Side-chain swaps in a minibinder against TusB

The starting design is an 80-residue minibinder that lays its first strand along the edge of a target sheet, with helices and loops packed on either side. The target is the sulfurtransferase complex subunit TusB from Endozoicomonadaceae.

Target sequence: MAILHLINKPGEPINLCQRTLTSGDGILLLEDGIYLLNSNTSLLSTLTENHSIYFLDNDHRARGTLVHVKNIIAVDYAQFVDLTICYDHVISWF

Starting design: GKVVIFDTKALIKASDSPSKAIKDFLNRNRPLLMGVNIEKFVKELFKEEGKDVKVEDVKVKEVELSEESVELIRKLRDQN

Backbone model:
Amino acid sequence: MAILHLINKPGEPINLCQRTLTSGDGILLLEDGIYLLNSNTSLLSTLTENHSIYFLDNDHRARGTLVHVKNIIAVDYAQFVDLTICYDHVISWF
Amino acid sequence: GKVVIFDTKALIKASDSPSKAIKDFLNRNRPLLMGVNIEKFVKELFKEEGKDVKVEDVKVKEVELSEESVELIRKLRDQN
Repeated sequence: MAILHLINKPGEPINLCQRTLTSGDGILLLEDGIYLLNSNTSLLSTLTENHSIYFLDNDHRARGTLVHVKNIIAVDYAQFVDLTICYDHVISWF
Repeated sequence: GKVVIFDTKALIKASDSPSKAIKDFLNRNRPLLMGVNIEKFVKELFKEEGKDVKVEDVKVKEVELSEESVELIRKLRDQN
């Protein structure tokens, strides 16, 4: 079973989400979740070893954040929709 | 905060043209996925296809953002 996790802000959503992760899961950052790219670089770098991590490019551009974490994948809205179809479940943490 | 779980395979299975219909709906209604009523979302998604898709067929769940949400996901994995 593969789950796509949507994280819309820093703090509790990602903290609880990471405790549920198993092989094949993905993480997509959107809205204020984009700030994790700057505030949680060590965590994200570790998670990329076993999970695909994506961020919604439009939300990143709107906030002017910097991407310092390697191997994180920018997606547009159409690619986001495609991702939701590839996983068995989509879980939104908000 | 809350956790919302929806079954994308059930959404695809319920559609006559699953990839396109689901993509078009999600693309147009992205804000609705961020904490809106999933029952209404599913109903709108399949309205044009003429199917009466029930919420139980989609197996959507909503819980508080807490230890309960972690446990719910663990139970979800154990059942599949």

Binder Lys2, Val4 and Phe6 pair through their backbones with target Phe94, Ser92 and Val90. The binder's first two helices meet target Tyr77, Val81 and Ile85, while its last helix covers target Leu16, Thr20 and Trp93. All structures and binding changes here are predictions from a computational model, not measurements. Every swap is in the binder, and each design is compared with the baseline, the best design up to that point.

Design 1 combines N29L and R77M. Loop residue Asn29 has no steady target contact, while Arg77, in the last helix, hydrogen-bonds to target Thr20 and Thr22 and forms a salt bridge with Asp25. The design ranks far worse, and the model cannot place it reliably. Methionine cannot supply those polar bonds, a plausible cause, though N29L may contribute.

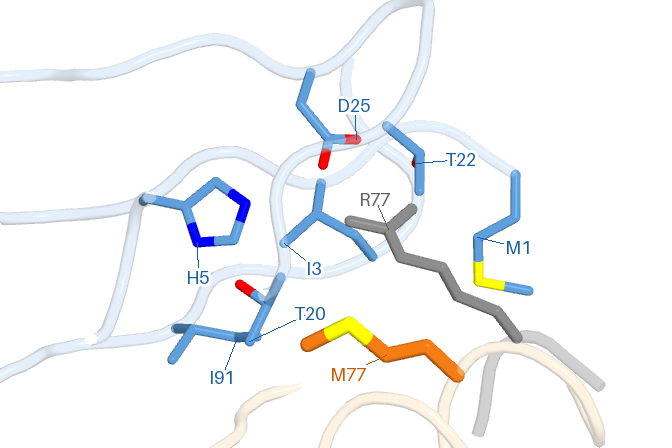
R77M near target Thr20, Thr22 and Asp25, with the old side chain gray, the new one orange and target residues blue. The close-ups each come from a single predicted structure, whose polar contacts are dashed; a bond that most other predictions lack is treated as absent in the text.

Design 2 makes D7N in the first strand, with D16G and P31G in loops. None of the old residues holds a steady target contact. It ranks better and becomes the baseline. Asn7 hydrogen-bonds to the backbone of target Asp88, and Gly31's backbone bonds to target Tyr77. Removing a negative charge near Asp88 and freeing the loop could both help.

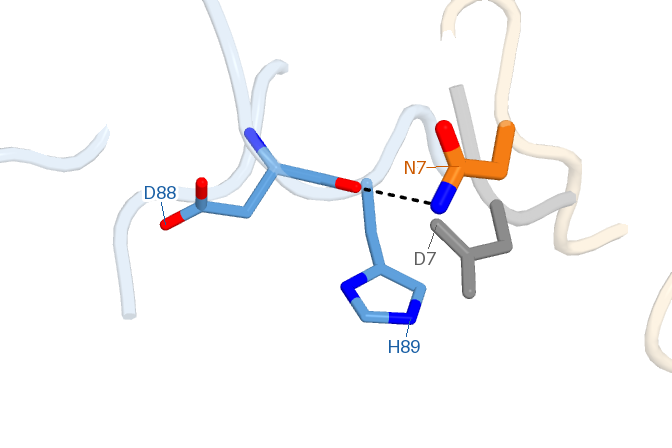
D7N beside target Asp88 and His89.

Design 3 pairs G35K with L65A, both in loops. Gly35 grazes target Ser92 and Phe94, and Leu65 rests against target Glu12, Pro13, Leu16 and Trp93. This is expected to be a weaker binder. Lys35 adds little contact and Ala65 only brushes Leu16 and Trp93, so a largely hydrophobic patch probably loses its cover.

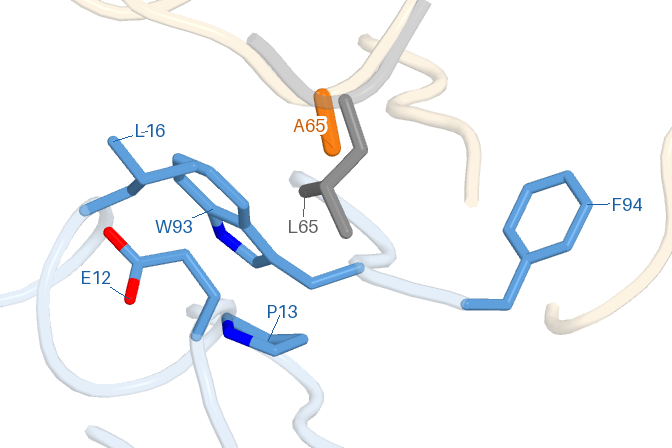
L65A among target Glu12, Pro13, Leu16 and Trp93.

Design 4 carries V4Y, I12Y and R77V. Val4 lies against target Phe94, Ile12 against target Ile85, and Arg77 holds its polar network. It ranks far worse, with no dependable binding arrangement. The loss of Arg77 is again a suspect, but the bulky tyrosines could also disturb the fit.

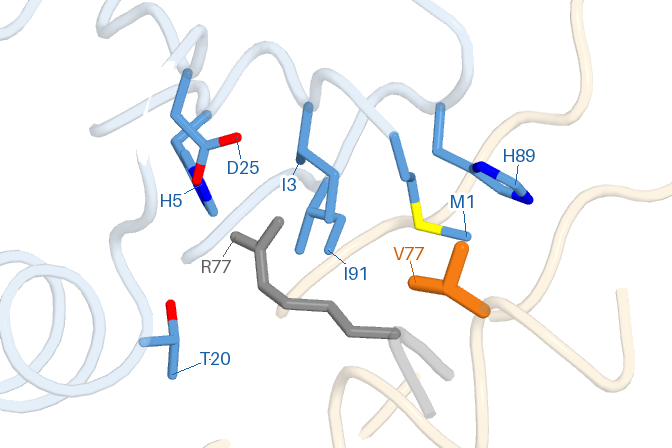
R77V laid onto the earlier pose, near target Ile3, Thr20 and Asp25.

Design 5 tries V4L in the paired strand and M34P in a loop. Val4 touches target Phe94, and Met34 touches target Leu30 and Phe80. The swaps are expected to reduce affinity. Leu4 keeps its backbone pairing but leaves Phe94, which Pro34 now meets. Binder Lys23 also loses its salt bridge to target Asp82, suggesting that the proline shifts the neighboring helix.

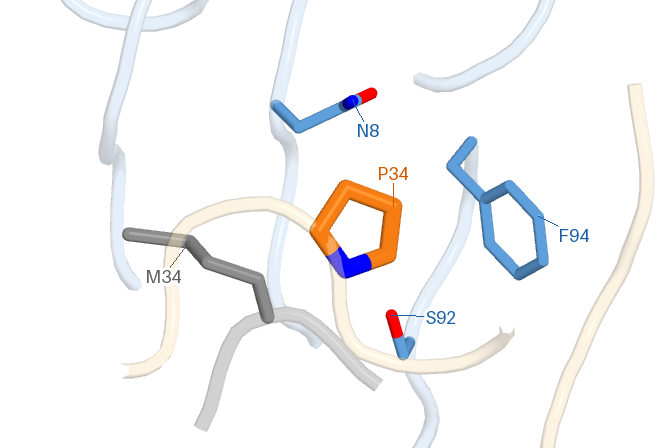
M34P near target Ser92 and Phe94, with the old binder laid onto the new pose.

Design 6 makes K2R, K23A and M34P. Lys2 pairs with target Phe94, Lys23 in the second helix reaches target Asp82 and Ile85, and Met34 contacts target Leu30 and Phe80. It ranks worse. Arg2 preserves the lysine's contacts, but Ala23 makes no steady ones, and Pro34 again moves to Phe94. Either the lost salt bridge or the reshaped loop could be responsible.

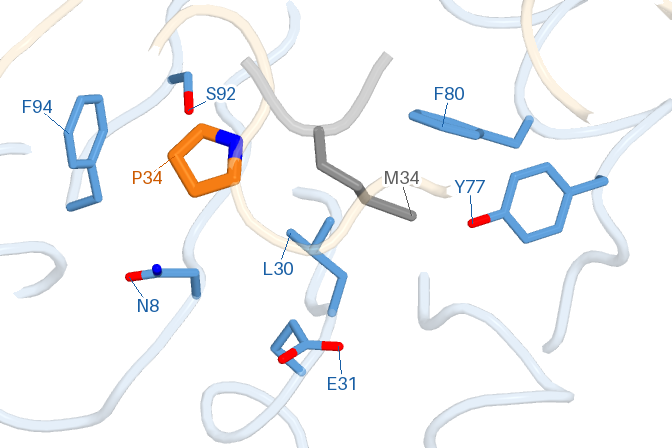
M34P with target Leu30, Phe80 and Phe94.

Design 7 combines G31D and S69K. Gly31 bonds through its backbone to target Tyr77, and Ser69, in the last helix, just reaches target Trp93. A much weaker binder is expected, and its placement is uncertain. Aspartate may restrict the loop, or lysine may crowd a charge against the tryptophan.

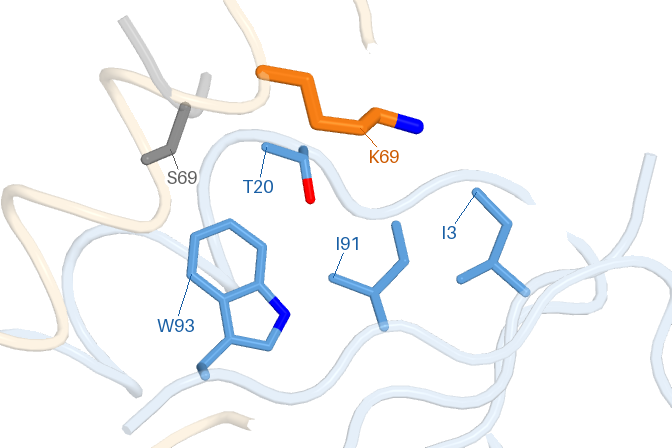
S69K laid onto the earlier pose, near target Ile91 and Trp93.

Design 8 introduces R30F and S66F in loops. Arg30 lies against target Tyr77 and bonds to it through the backbone, while Ser66 skims target Leu16. The result ranks far worse and yields no trustworthy pose. The rings may be too bulky, but there are no reliable contacts to confirm it.

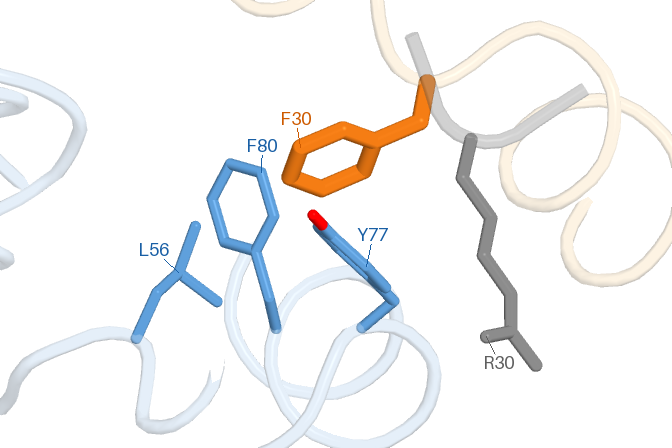
R30F near target Leu56, Tyr77 and Phe80.

Design 9 makes F6L, K9L and L33P. Phe6 pairs with and leans on target Val90, Lys9 touches target Ile85 and forms a salt bridge with Asp88, and Leu33 meets target Phe80 and Val81. Affinity is expected to fall sharply, and the model finds no convincing fit. Losing the charge pair or stiffening the loop could explain this, but the swaps cannot be separated.

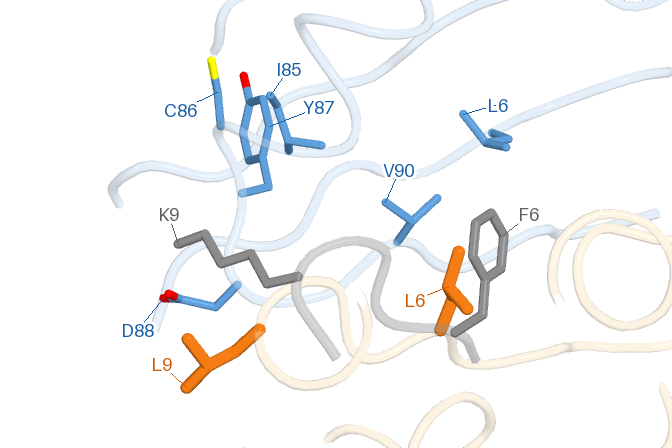
F6L and K9L near target Ile85, Asp88 and Val90.

Design 10 pairs L65F with V70A. Leu65 covers its patch from target Glu12 to Trp93, and Val70, in the last helix, contacts target Leu16 and Thr20. It ranks worse. Phe65 keeps Leu16 and Trp93 but misses Glu12 and Pro13, and Ala70 loses steady contact. The aliphatic originals probably fit this surface more closely.

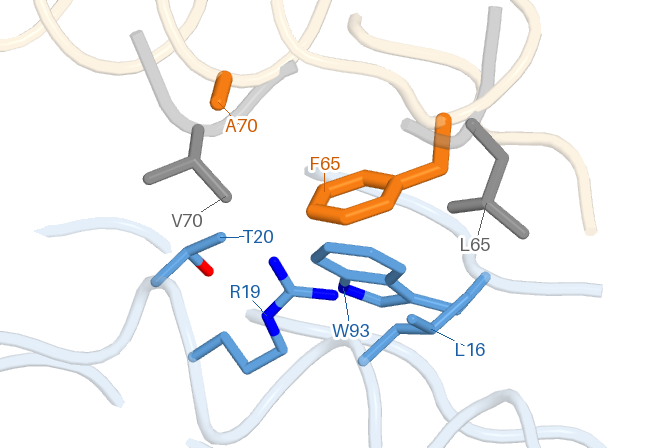
L65F and V70A near target Leu16, Thr20 and Trp93, with the old binder laid onto the new pose.

Design 11 carries I5T, N7E and L65V. Ile5 sits against target Ile91, Asn7 bonds to the backbone of target Asp88, and Leu65 fills the same patch. The model expects weaker binding. Thr5 still meets Ile91, Glu7 bonds to target His89 instead, and Val65 retains only Pro13 and Trp93. Thinner hydrophobic cover and a negative charge near Asp88 are both plausible costs.

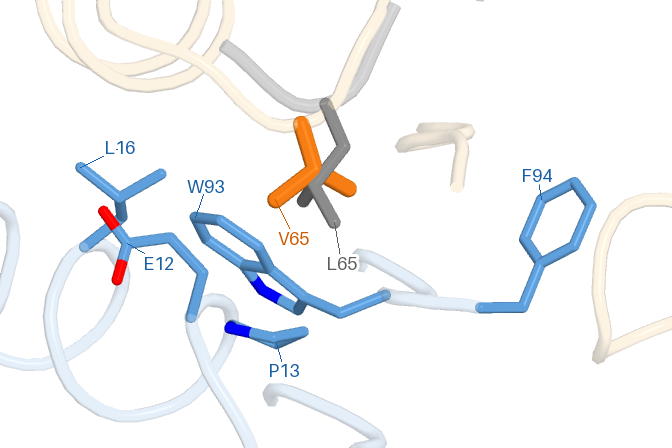
L65V among target Pro13, Leu16 and Trp93.

Design 12 makes V4L and L76I. Val4 contacts target Phe94, and Leu76, in the last helix, contacts target Met1 and His89. It ranks about the same, so the baseline stays. Leu4 keeps its backbone pairing while leaving Phe94, and Ile76 keeps only Met1. These conservative changes seem tolerated, which points toward M34P as the problem in design 5.

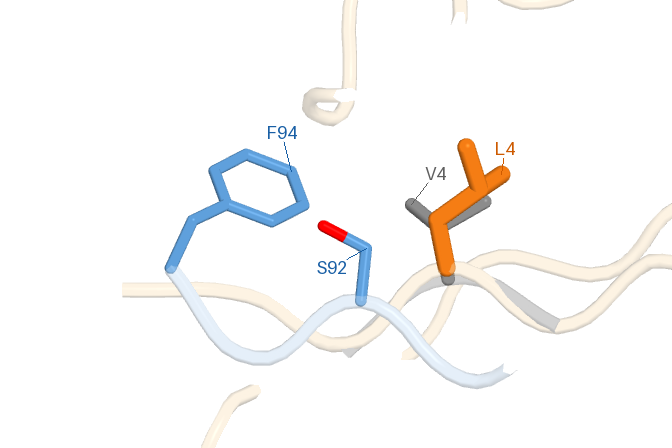
V4L beside target Ser92 and Phe94.

Design 13 combines F6L and V36E. Phe6 pairs with and rests on target Val90, while Val36, in the third helix, has no steady target contact. This is expected to be a much stronger binder, and it becomes the baseline. Leu6 keeps the pairing, and Glu36 lies against target Phe94. Binder Thr8 and Lys9 gain backbone-to-backbone bonds with target Asp88, while Asn7 trades its bond there for contact with target His89. The smaller leucine may let the strand settle closer, though Glu36 may share the credit. F6L alone is therefore unlikely to explain design 9.

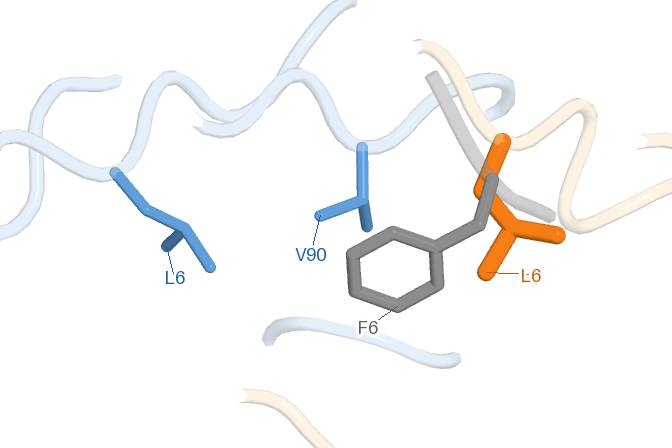
F6L beside target Leu6 and Val90.

Design 14 tries I5V and N27Q. Ile5 contacts target Ile91, and Asn27, in the second helix, lightly touches target Tyr77, Ala78 and Val81. It ranks far worse. Val5 still reaches Ile91 and Gln27 presses more fully on its neighbors, but binder Gly31 loses its bond to Tyr77. The longer glutamine may displace that loop, or valine may underfill the strand interface.

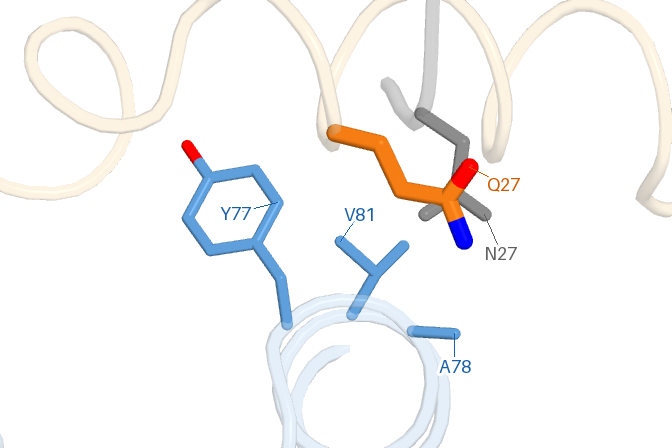
N27Q against target Tyr77, Ala78 and Val81.

Design 15 makes S69I and L76F in the last helix. Ser69 grazes target Trp93, and Leu76 meets target Met1 and His89. The pair is expected to reduce affinity greatly. Ile69 gains contact with target Leu16 and Trp93, and Phe76 keeps the leucine's partners, but binder Val70 slips off Leu16. The added bulk may push the helix out of place.

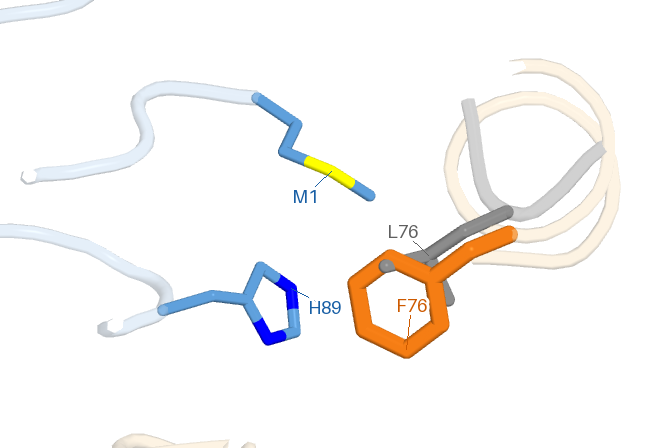
L76F beside target Met1 and His89.

Design 16 carries L6F, N7D and E67D. Leu6 pairs with target Val90, Asn7 touches target His89, and Glu67 forms a salt bridge with target Arg19. It ranks far worse. Those contacts all survive the swaps, but binder Lys9 loses its backbone bond to target Asp88. A larger ring and a returning negative charge may unsettle the end of the strand.

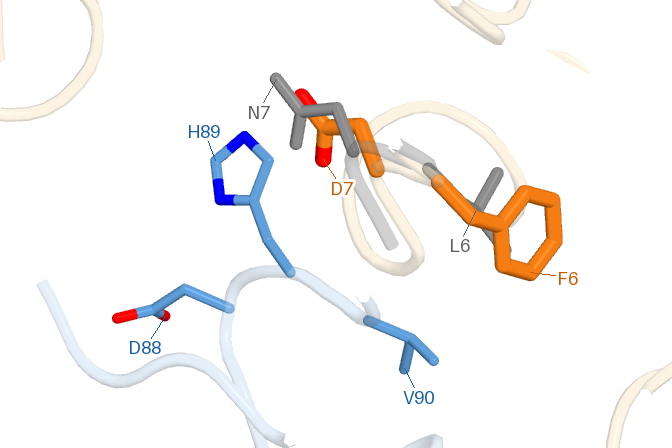
L6F and N7D near target Asp88, His89 and Val90.

Design 17 makes L6F, N7D and E36V, replacing residues that meet target Val90, His89 and Phe94, respectively. Predicted binding is far weaker. Val36 still touches Phe94, but Lys9 again loses its backbone bond to target Asp88, and Gly31 loses its bond to target Tyr77. The swaps shared with design 16 implicate positions 6 and 7 together.

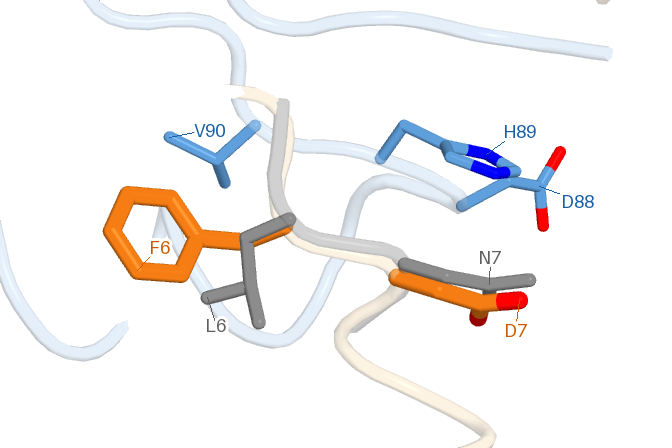
L6F and N7D with target Asp88, His89 and Val90.

Design 18 pairs E39K with R74I. Glu39, in the third helix, has no steady target contact. Arg74, in the last helix, bonds to the backbone of target Arg19 but brings the two positive charges close. The swaps are expected to enhance affinity and are kept. Neither new residue makes a steady target contact, while binder Val70 gains contact with Arg19. Relief of charge repulsion is a likely reason, although E39K is not tested separately.

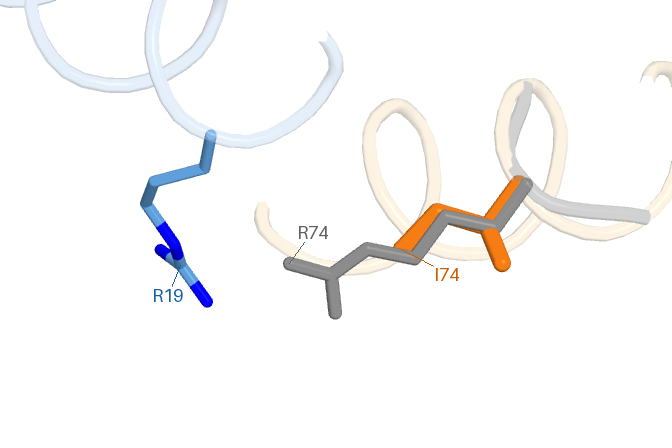
R74I near target Arg19.

Design 18 is the best overall. It carries F6L, D7N, D16G, P31G, V36E, E39K and R74I, ranks far better than the start, and has a confidently predicted interface.

Final design: GKVVILNTKALIKASGSPSKAIKDFLNRNRGLLMGENIKKFVKELFKEEGKDVKVEDVKVKEVELSEESVELIIKLRDQN

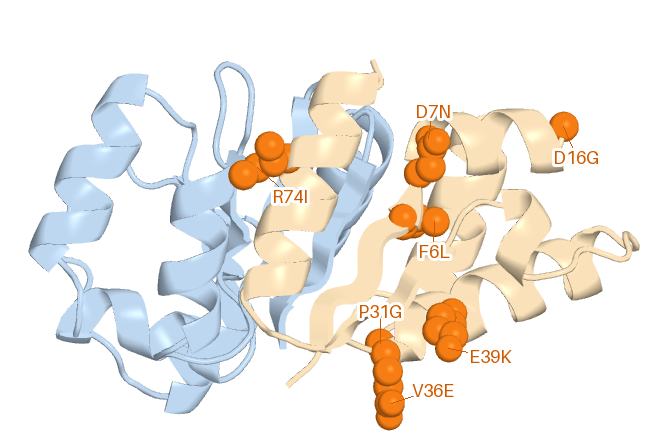
The final complex, with the target pale blue, the binder pale orange and side chains changed from the start as orange spheres.

The predictions favor a binder strand paired with target Phe94, Ser92 and Val90, with backbone bonds continuing to Asp88. In the binder, that goes with leucine at 6, neutral asparagine at 7 and isoleucine at 5. Aliphatic Leu65, Val70 and Ile73 cover the target surface around Leu16, Thr20 and Trp93. Binder Arg77, Lys23 and Glu67 complement target Asp25, Asp82 and Arg19, respectively. The loop near target Tyr77 and Phe80 fares best with binder Gly31, Leu33 and Met34.

The predictions disfavor an acid at binder position 7, a positive charge at 74, proline at 33 or 34, loss of Arg77, and extra bulk at 27, 30, 66, 69 or 76. Because the swaps come in groups, each of these preferences remains an inference.